# Single and paired swaps on a three-helix minibinder for an AlpA-family regulator

The target is the AlpA-family transcriptional regulator from *Lentibacter algarum*, possibly one domain of it.

Target sequence: MSKITYIALDKVLNRVDGSKSTIYAKMGEGLFPSSIKIGDRRVVWIEHEIDAMTRAYLSCPSQEELKAIVKTLETKRLEVEVSDVR

Starting binder sequence: GPTLRETLETYIRAIELFARVAREAGPRGADFYLDVAFHLVDQADRKIAAGLRSPDPDDRRAARELRPVVAREKRILTAMREEFERQLRAAQ

Modelled complex:
Amino acid sequence: MSKITYIALDKVLNRVDGSKSTIYAKMGEGLFPSSIKIGDRRVVWIEHEIDAMTRAYLSCPSQEELKAIVKTLETKRLEVEVSDVR
Amino acid sequence: GPTLRETLETYIRAIELFARVAREAGPRGADFYLDVAFHLVDQADRKIAAGLRSPDPDDRRAARELRPVVAREKRILTAMREEFERQLRAAQ
């Protein structure tokens, strides 16, 4: 069933085989999905967005393709939030 | 920055990428990837709508030429979702 699972940085790094500095640089360039702050101390990512990125990387996408994908994931995330506000 | 044509071609390639990912994931795994592909279609359609109104004739031409290409991608995604739904029903 579809539920949103959040994962921390260590799980992200295991899946995308990168470093903290690389992930944060990519986020600043729009090449990786933005993290979400939960409370004061937790920074997390949405698991299905990270999994979509790992699947996309297998196709060797261009930077522009990655930007389009990331923009779309972030837009989709907001549309779900609006739907849940009842 | 990129032209509207370059942007739309990028979106079309991303749509095709997620169509392949969805097909590989199969009927039980494809749902999220099809959702991503349909959202990419929506973004491309918004850019097409803006392009049709652009003062730049190159943008208007790109929007007119690529609109049917995006529409075809949408039909392919729709057919894939329907086929996967049929397969899930047959498996119940």
């Amino acid at each position: 069933m579809s539920k949103i699972t959040y994962i921390a940085l260590d799980k992200v790094l295991n899946r995308v085989d990168g470093s903290k500095s690389t992930i944060y640089a990519k986020m600043g360039e729009g090449l990786f999905p933005s993290s979400i702050k939960i409370g004061d101390r937790r920074v997390v990512w949405i698991e299905h967005e990270i999994d979509a990125m790992t699947r996309a990387y297998l196709s060797c996408p261009s930077q522009e393709e990655l930007k389009a994908i990331v923009k779309t994931l972030e837009t989709k995330r907001l549309e779900v939030e609006v739907s849940d506000v009842r | 920055g990129p032209t509207l044509r370059e942007t739309l071609e990028t979106y079309i390639r991303a749509i095709e990428l997620f169509a392949r990912v969805a097909r590989e994931a199969g009927p039980r795994g494809a749902d999220f990837y099809l959702d991503v592909a349909f959202h990419l279609v929506d973004q491309a359609d918004r850019k097409i709508a803006a392009g049709l109104r652009s003062p730049d004739p190159d943008d208007r031409r790109a929007a007119r030429e690529l609109r049917p290409v995006v529409a075809r991608e949408k039909r392919i995604l729709t057919a894939m979702r329907e086929e996967f739904e049929r397969q899930l029903r047959a498996a119940q």

Every structure and every verdict below comes from a computer model's view of the interface; none of it was measured in a laboratory.

## Arg13 to Met

Q: Does swapping the binder's Arg13 to Met give it better affinity for the target than the starting design has?

A: No, the predicted affinity is far poorer, and the starting design stays as the running best. Arg13 sits on the binder's helix 1, where it packs on the target's Glu64 and Glu65 region, specifically against Glu65, and forms a salt bridge with it. With Met13 the model finds no placement it trusts. A likely reason is charge: Met is greasy and neutral, so it cannot pair with an acidic residue.

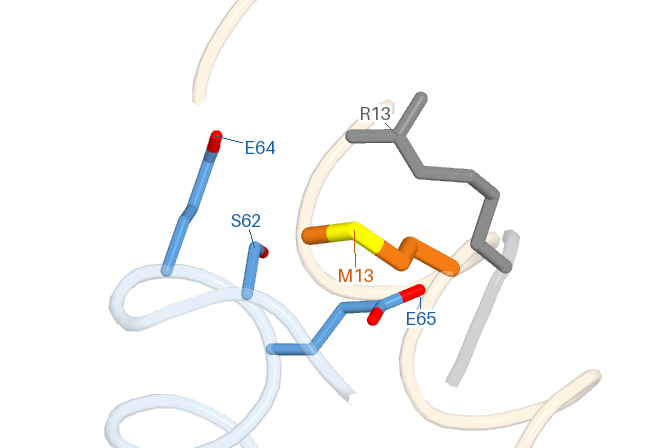
Close-up of Arg13 to Met with the target's Ser62, Glu64 and Glu65; the old side chain is gray, the new one orange and the target's residues blue. Throughout, dashed lines are the polar contacts of just the one model drawn; the text goes by what most predictions agree on, which may be fewer bonds.

## Phe32 to Glu

Q: Imagine a version of this binder that differs from the running best only by Phe32 to Glu. How would its affinity for the target compare?

A: Comparable, by prediction, so the swap is not carried forward. Phe32, on the binder's helix 2, packs on the target's His48, Leu73 and Lys76. Glu32 keeps only His48, but adds a hydrogen bond to it. Elsewhere, the binder's Phe18 gains packing on Ala56 while His39 loses Thr72. Perhaps the new polar contact makes up for the lost greasy ones.

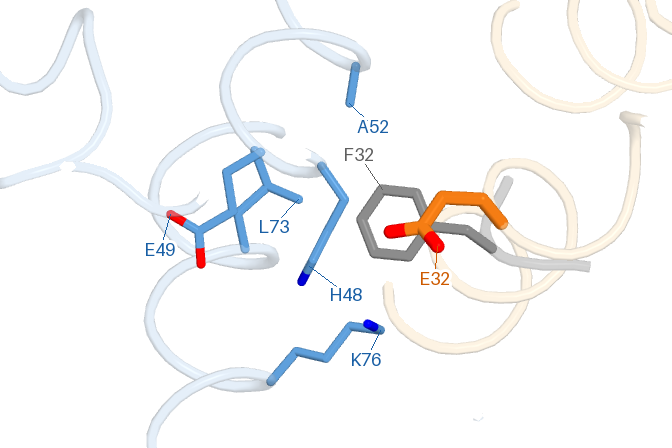
Close-up of Phe32 to Glu with the target's His48, Glu49, Ala52, Leu73 and Lys76.

## Val21 to Asn with Val36 to Thr

Q: Rate the pair Val21 to Asn and Val36 to Thr: helps, hurts, or neutral?

A: Hurts, and badly, according to the model; the running best is unchanged. Val21, on helix 1 of the binder, packs on the target's Arg55. Val36, on helix 2, makes only slight contact with the target's Thr72, Leu73 and Lys76. With both swaps the model no longer settles on a dependable pose. Both replacements are more polar than Val, which may weaken greasy packing, but the pair cannot show which one matters more.

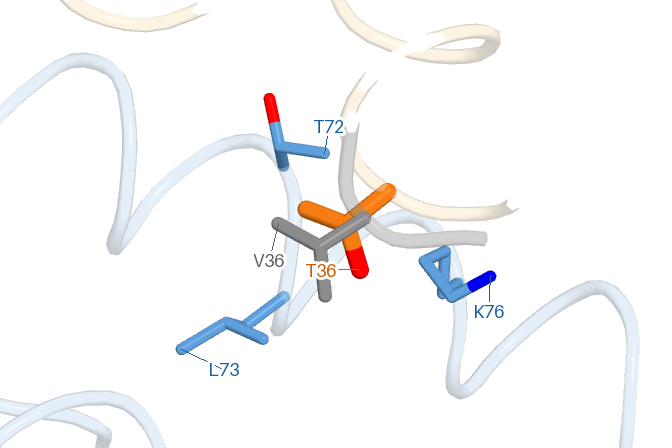
Close-up of Val36 to Thr with the target's Thr72, Leu73 and Lys76.

## Leu40 to Met with Met80 to Ile

Q: Say whether swapping Leu40 to Met and Met80 to Ile together raises binding.

A: It does, in the model's estimate, and this candidate becomes the running best with both swaps in place. Leu40, on the binder's helix 2, packs on the target's Ala68 and Thr72; Met40 keeps Thr72 alone. Position 80, on helix 3, has no steady target contact before or after. Nearby, the binder's Val36 picks up packing on Lys76 as Asp35 loses it. These contacts don't explain the gain, and the pair leaves the credit undivided.

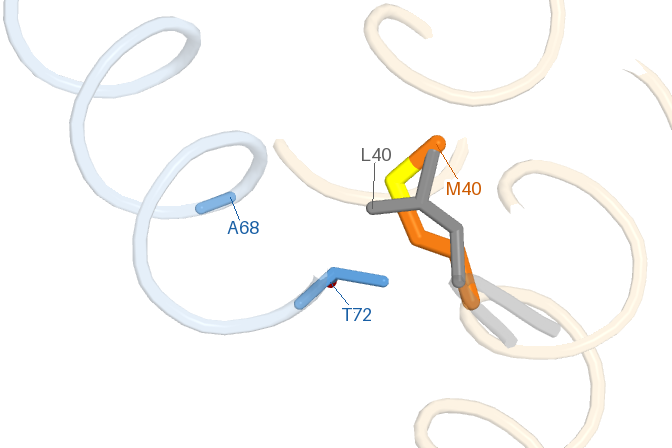
Close-up of Leu40 to Met with the target's Ala68 and Thr72.

## Leu17 to Met with Arg20 to Met

Q: Does the pair Leu17 to Met and Arg20 to Met give this binder better affinity for the target than the running best has?

A: No, poorer affinity is predicted, and the running best stays. Both residues are on the binder's helix 1. Leu17 packs on the target's Ala56, Ser59 and Pro61, and Met17 keeps all three while adding Ile69. Arg20 has a hydrogen bond to the target's Ser59; Met20 only grazes that residue. The binder's Arg13 also loses its packing on Glu65. The missing hydrogen bond is a plausible cause, since Met's side chain is a poor substitute for Arg's polar one, though the two swaps are not separated.

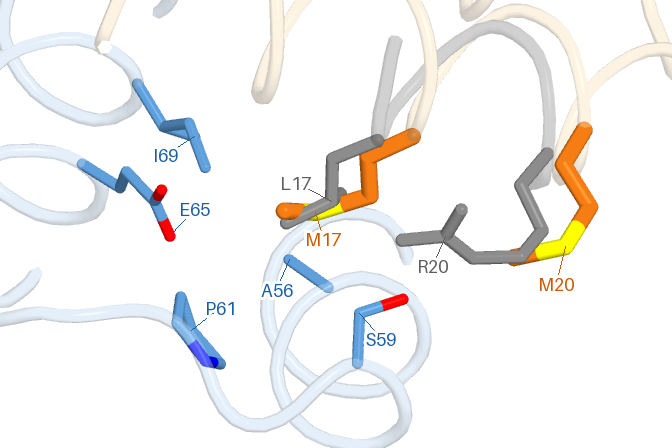
Close-up of Leu17 to Met and Arg20 to Met with the target's Ala56, Ser59, Pro61, Glu65 and Ile69.

## Tyr33 to Ile with Met40 to His

Q: Imagine a version of this binder that differs from the running best only by Tyr33 to Ile and Met40 to His. How would its affinity for the target compare?

A: Much lower than the reference, the model predicts, so neither swap is kept. Tyr33, on the binder's helix 2, packs on the target's Ala52 and Arg55 and hydrogen-bonds to Arg55. Met40 packs on Thr72. The changed binder gets no trustworthy pose. Ile has neither an aromatic ring nor a hydroxyl, which may be costly beside Arg55, but His40 could share the blame.

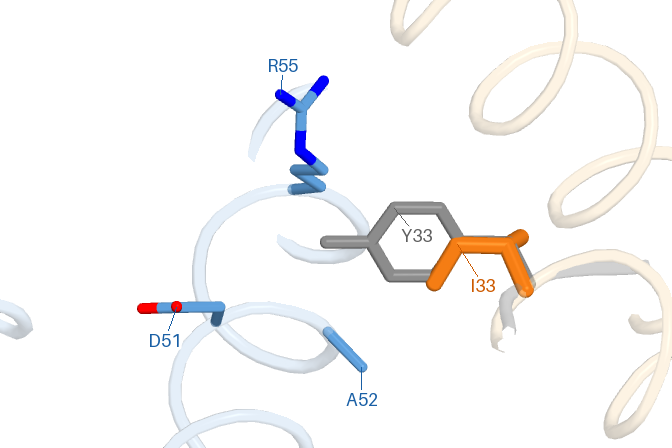
Close-up of Tyr33 to Ile, the variant laid onto the earlier design's pose, with the target's Asp51, Ala52 and Arg55.

## Arg20 to Gln with Tyr33 to Lys

Q: Rate the pair Arg20 to Gln and Tyr33 to Lys: helps, hurts, or neutral?

A: Hurts severely, by prediction, and the running best holds. The binder loses Arg20, with its hydrogen bond to the target's Ser59, and Tyr33, with its packing on Ala52 and Arg55 and its hydrogen bond to Arg55. No reliable pose replaces them. Lys33 would put a positive charge where the running best meets the target's positive Arg55, a likely source of repulsion, although Gln20 changes at the same time.

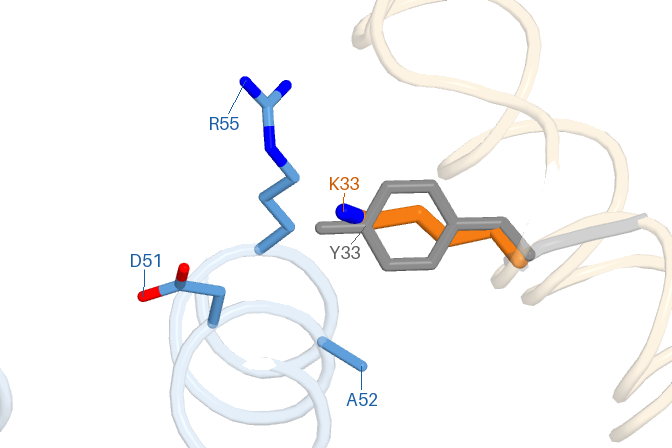
Close-up of Tyr33 to Lys with the target's Asp51, Ala52 and Arg55.

## Tyr33 to Trp

Q: Say whether swapping Tyr33 to Trp raises binding.

A: It doesn't; predicted binding drops by a large margin, and Tyr33 stays. Trp33 still packs on the target's Ala52 and Arg55, and reaches Asp51 too, but the hydrogen bond to Arg55 is gone. Around it, the binder's Met40 gains Ala68 and Gln43 a hydrogen bond to Thr72, while Leu17 loses Ser59 and His39 loses Thr72. This swap stands alone, so it suggests that an aromatic ring is not enough here: Tyr's hydroxyl, or its smaller size, seems to matter.

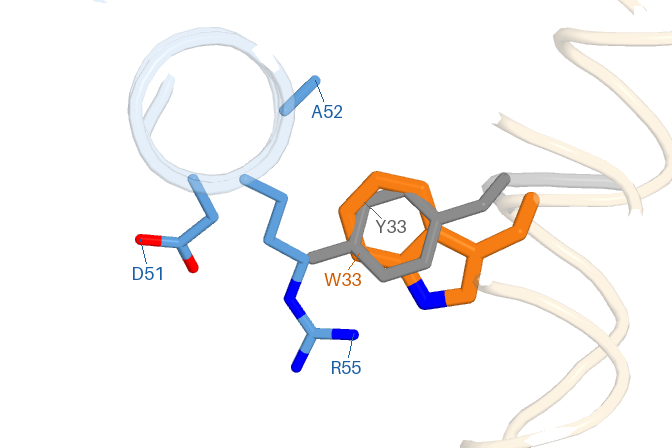
Close-up of Tyr33 to Trp with the target's Asp51, Ala52 and Arg55.

## Asp35 to Glu with His39 to Tyr

Q: Does the pair Asp35 to Glu and His39 to Tyr give this binder better affinity for the target than the running best has?

A: No, about equal affinity is expected, and the running best is kept. Both positions are on the binder's helix 2. Asp35 lies at the edge of contact with the target's Lys76, whereas Glu35 forms a salt bridge with it. His39 packs on Thr72 and Lys76; Tyr39 packs on Thr72, Thr75 and Glu79 and hydrogen-bonds to Glu79. The binder's Val36 loses Lys76. The new contacts look favorable, yet they bring no predicted gain, and the contact list doesn't say why.

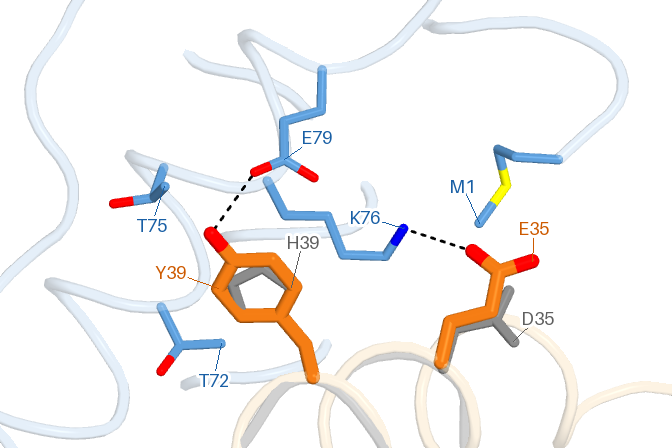
Close-up of His39 to Tyr and Asp35 to Glu with the target's Met1, Thr72, Thr75, Lys76 and Glu79.

## Phe18 to Leu

Q: Imagine a version of this binder that differs from the running best only by Phe18 to Leu. How would its affinity for the target compare?

A: Lower than the reference, by prediction, so Phe18 remains. On the binder's helix 1, Phe18 packs on the target's Ala52 and Ile69. Leu18 loses Ala52 and has only a light touch on Ile69. The binder's Ala14, Val36 and Met40 gain packing on Ile69, Thr72 and Ala68 respectively, evidently without making up the difference. The simplest inference is size: Leu is smaller and fills less of this greasy patch.

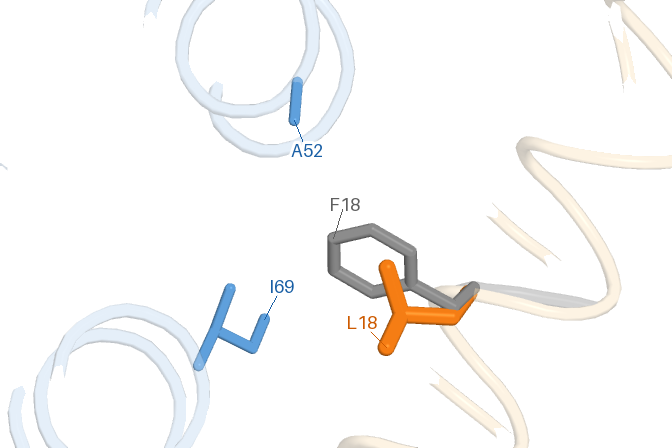
Close-up of Phe18 to Leu with the target's Ala52 and Ile69.

## Asp35 to Asn

Q: Rate Asp35 to Asn: helps, hurts, or neutral?

A: Hurts, the model predicts, and Asp35 stays in the running best. The listed contact hardly changes: both Asp35 and Asn35 only skim the target's Lys76. What does change is charge. Asn is close to Asp in size but neutral, so the loss may reflect a weaker long-range attraction to the positive Lys76.

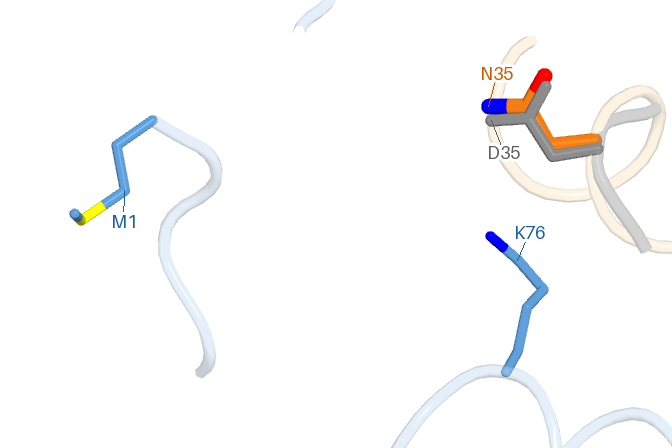
Close-up of Asp35 to Asn with the target's Met1 and Lys76.

## Phe18 to Leu with Asp35 to Glu

Q: Say whether swapping Phe18 to Leu and Asp35 to Glu together raises binding.

A: It doesn't; the pair lowers it in the model's view, and neither swap is adopted. Leu18 again gives up the target's Ala52 and only brushes Ile69. Glu35 packs on Lys76 and forms a salt bridge with it. The binder's Phe32 gains Ala52, Ala14 gains Ile69 and Met40 gains Ala68, but Val36 loses Lys76. Phe18 to Leu is predicted to hurt by itself, so the likely reading is that a salt bridge at the edge does not repay the lost aromatic bulk.

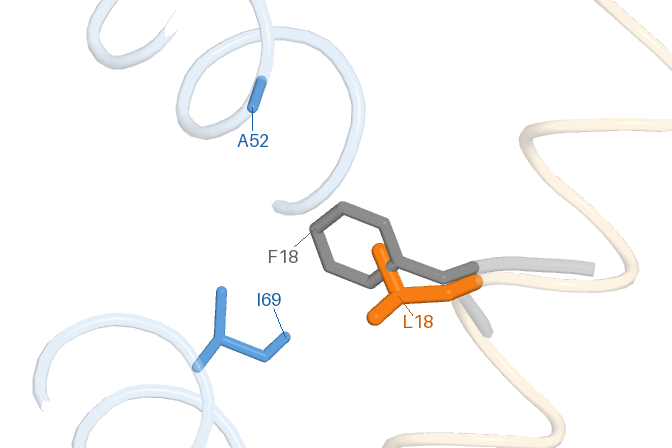
Close-up of Phe18 to Leu, from the pair with Asp35 to Glu, with the target's Ala52 and Ile69.

## Ala14 to Val with Leu17 to Ala

Q: Does the pair Ala14 to Val and Leu17 to Ala give this binder better affinity for the target than the running best has?

A: No, far poorer affinity is predicted; the running best is untouched. On the binder's helix 1, Ala14 lightly touches the target's Ile69, and Leu17 packs on Ala56, Ser59 and Pro61. The altered binder has no pose the model can vouch for. Ala17 is much smaller than Leu and probably leaves that packing unfilled, but bulkier Val14 may also contribute.

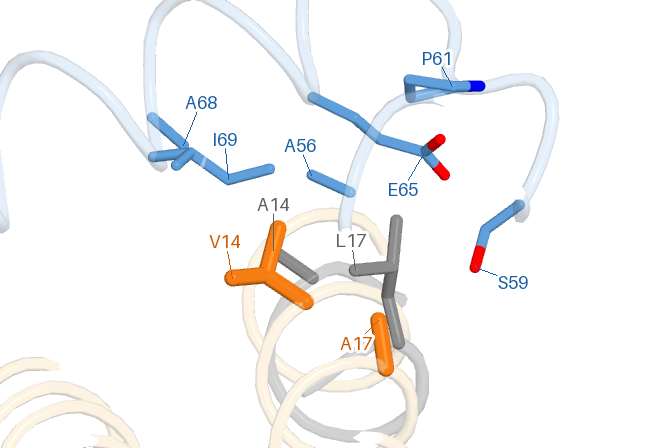
Close-up of Leu17 to Ala and Ala14 to Val with the target's Ala56, Ser59, Pro61, Glu65, Ala68 and Ile69.

## Tyr33 to Arg with His39 to Asp

Q: Imagine a version of this binder that differs from the running best only by Tyr33 to Arg and His39 to Asp. How would its affinity for the target compare?

A: Far lower than the reference, by prediction, and the running best carries on. The binder is now modelled in a different pose. Arg33 hydrogen-bonds to the backbone of the target's Ser59 and forms a salt bridge with Glu65; Asp39 forms one with Lys76. Gone are Tyr33's packing on Ala52 and Arg55 and its hydrogen bond to Arg55. New charge pairs apparently don't compensate for losing the original arrangement, though the pair hides each swap's share.

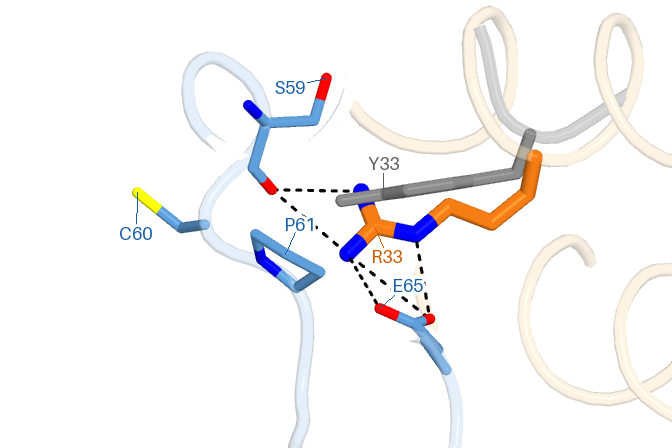
Close-up of Tyr33 to Arg, the old binder laid onto the new pose, with the target's Ser59, Cys60, Pro61 and Glu65.

## Phe32 to Gln with Asp35 to Lys

Q: Rate the pair Phe32 to Gln and Asp35 to Lys: helps, hurts, or neutral?

A: Hurts, with a large predicted loss, so both original residues stay. In the running best, the binder's Phe32 packs on the target's His48 and Leu73, and Asp35 sits at the margin near Lys76. The new candidate yields no convincing pose. Lys35 would bring positive charge toward positive Lys76, a plausible penalty, but the swap to Gln32 also removes an aromatic side chain, and the two effects can't be told apart.

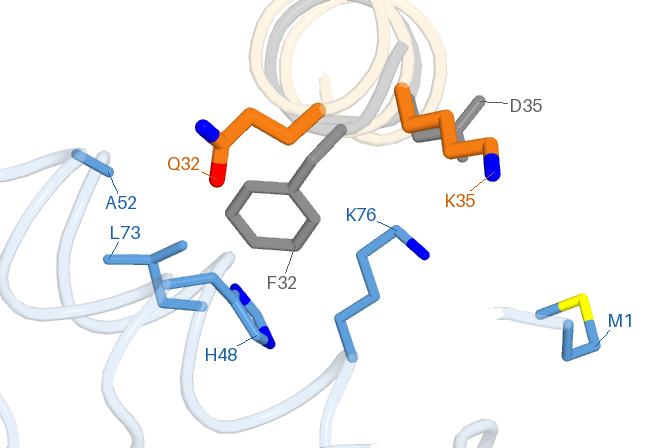
Close-up of Phe32 to Gln and Asp35 to Lys with the target's Met1, His48, Ala52, Leu73 and Lys76.

## Val21 to Ile with Lys74 to Arg

Q: Say whether swapping Val21 to Ile and Lys74 to Arg together raises binding.

A: It does, the model predicts, and the candidate becomes the running best, carrying both swaps. Val21 packs on the target's Arg55; Ile21 packs on Arg55 and Ala56. Position 74, on the binder's helix 3, has no steady target contact either way. The binder's Asp35 gains packing on Lys76, while Leu17 loses Ser59. Ile's extra carbon offers a reasonable explanation through wider greasy contact, but Arg74 cannot be ruled out as a contributor.

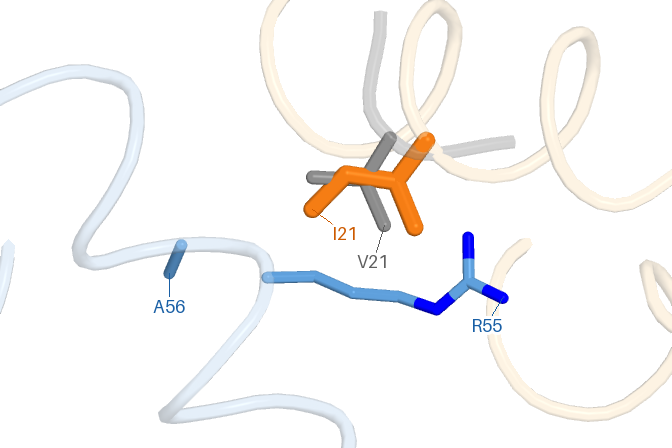
Close-up of Val21 to Ile with the target's Arg55 and Ala56.

## Ile21 to Lys with His39 to Asp

Q: Does the pair Ile21 to Lys and His39 to Asp give this binder better affinity for the target than the running best has?

A: No, the predicted affinity is far poorer, and Ile21 and His39 both stay. Ile21 packs on the target's Arg55 and Ala56, and His39 on Lys76. With the pair in place, the model commits to no pose. Lys21 would set a positive charge close to the target's Arg55, so repulsion is a fair guess, although this candidate alone doesn't separate it from Asp39.

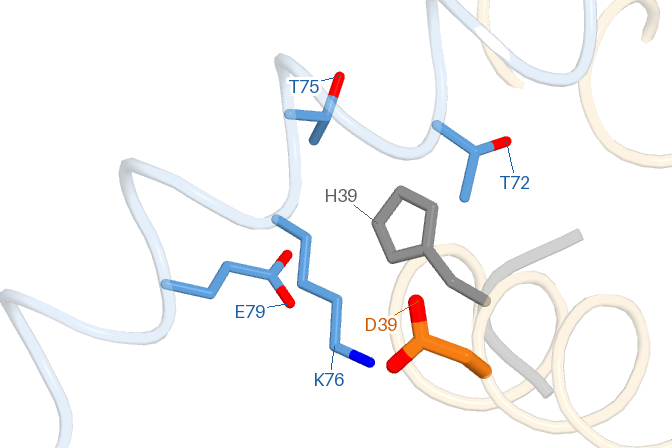
Close-up of His39 to Asp with the target's Thr72, Thr75, Lys76 and Glu79.

## His39 to Asp with Val41 to Met

Q: Imagine a version of this binder that differs from the running best only by His39 to Asp and Val41 to Met. How would its affinity for the target compare?

A: Roughly unchanged, by prediction, so the running best is not replaced. Asp39 packs on the target's Lys76 and adds a salt bridge to it, but also lies near Glu79, which has the same negative charge. That attraction and repulsion may cancel. Position 41 has no steady target contact before or after. The binder's Leu17 gains Ser59, while Asp35 loses Lys76 and Val36 loses Leu73.

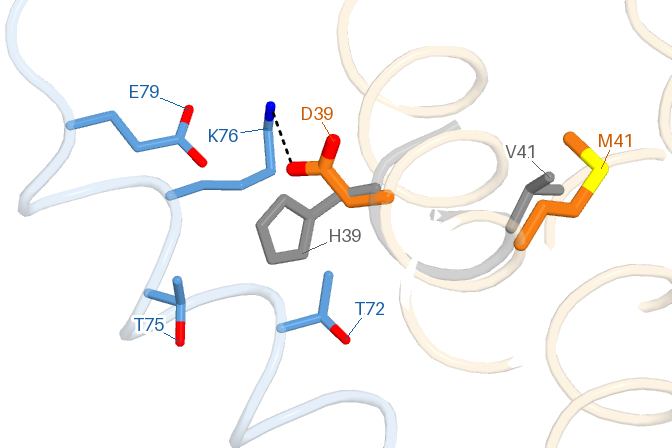
Close-up of His39 to Asp and Val41 to Met with the target's Thr72, Thr75, Lys76 and Glu79.

## Leu17 to Ile

Q: Rate Leu17 to Ile: helps, hurts, or neutral?

A: Helps, in the model's estimate, and the candidate becomes the running best. Leu17 packs on the target's Ala56; Ile17 packs on Ala56 and Ser59. The binder's Asp35 loses its packing on Lys76. Leu and Ile are equally greasy and equal in size, so the gain probably comes from Ile's different branching. Because the swap is made alone, the predicted improvement belongs to it.

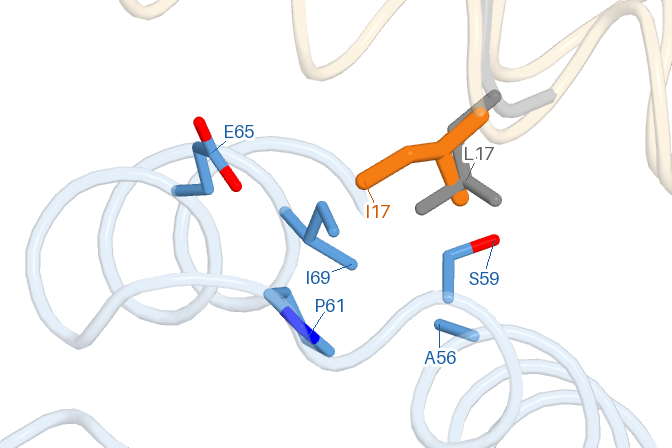
Close-up of Leu17 to Ile with the target's Ala56, Ser59, Pro61, Glu65 and Ile69.

## What this target wants from a binder

The overall best is this last candidate, which carries Leu17 to Ile, Val21 to Ile, Leu40 to Met, Lys74 to Arg and Met80 to Ile. It is predicted to bind far better than the starting design.

Final binder sequence: GPTLRETLETYIRAIEIFARIAREAGPRGADFYLDVAFHMVDQADRKIAAGLRSPDPDDRRAARELRPVVARERRILTAIREEFERQLRAAQ

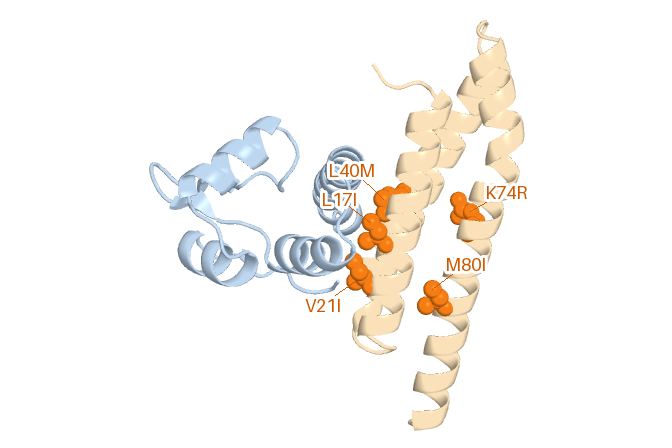
The whole final complex, with the target in pale blue, the binder in pale orange, and the side chains that differ from the start as orange spheres.

The predictions favor two neighboring binder helices that combine greasy packing with a few well-placed polar contacts. On helix 1, position 13 wants a positive side chain to pair with the target's Glu65. Position 18 wants the full bulk of Phe against Ala52 and Ile69. Positions 17 and 21 favor Ile near Ala56, most clearly at 17, where the swap is tested alone. Keeping Arg20, with its hydrogen bond to Ser59, looks prudent, but its replacements are only tried alongside other swaps.

On helix 2, Tyr33 is the residue to protect. Ile, Lys, Trp and Arg are all predicted to do far worse there, and Trp does so alone, which points to a need for both the ring and the hydrogen bond to Arg55. Position 35 favors a negative charge near Lys76: neutral Asn is predicted to hurt, while Glu shows no clear advantage over Asp. Position 39 seems tolerant, since Tyr and Asp each appear in a pair that holds level. Position 32 accepts Glu in place of Phe, but Gln fails in company with Lys35, so its limits are unclear. Met40 arrives in a successful pair, without proof that it is the cause.

What to avoid is positive charge facing Arg55 or Lys76, polar or undersized replacements in the greasy patch around Ala52, Ala56 and Ile69, and the assumption that an added salt bridge will repay lost packing.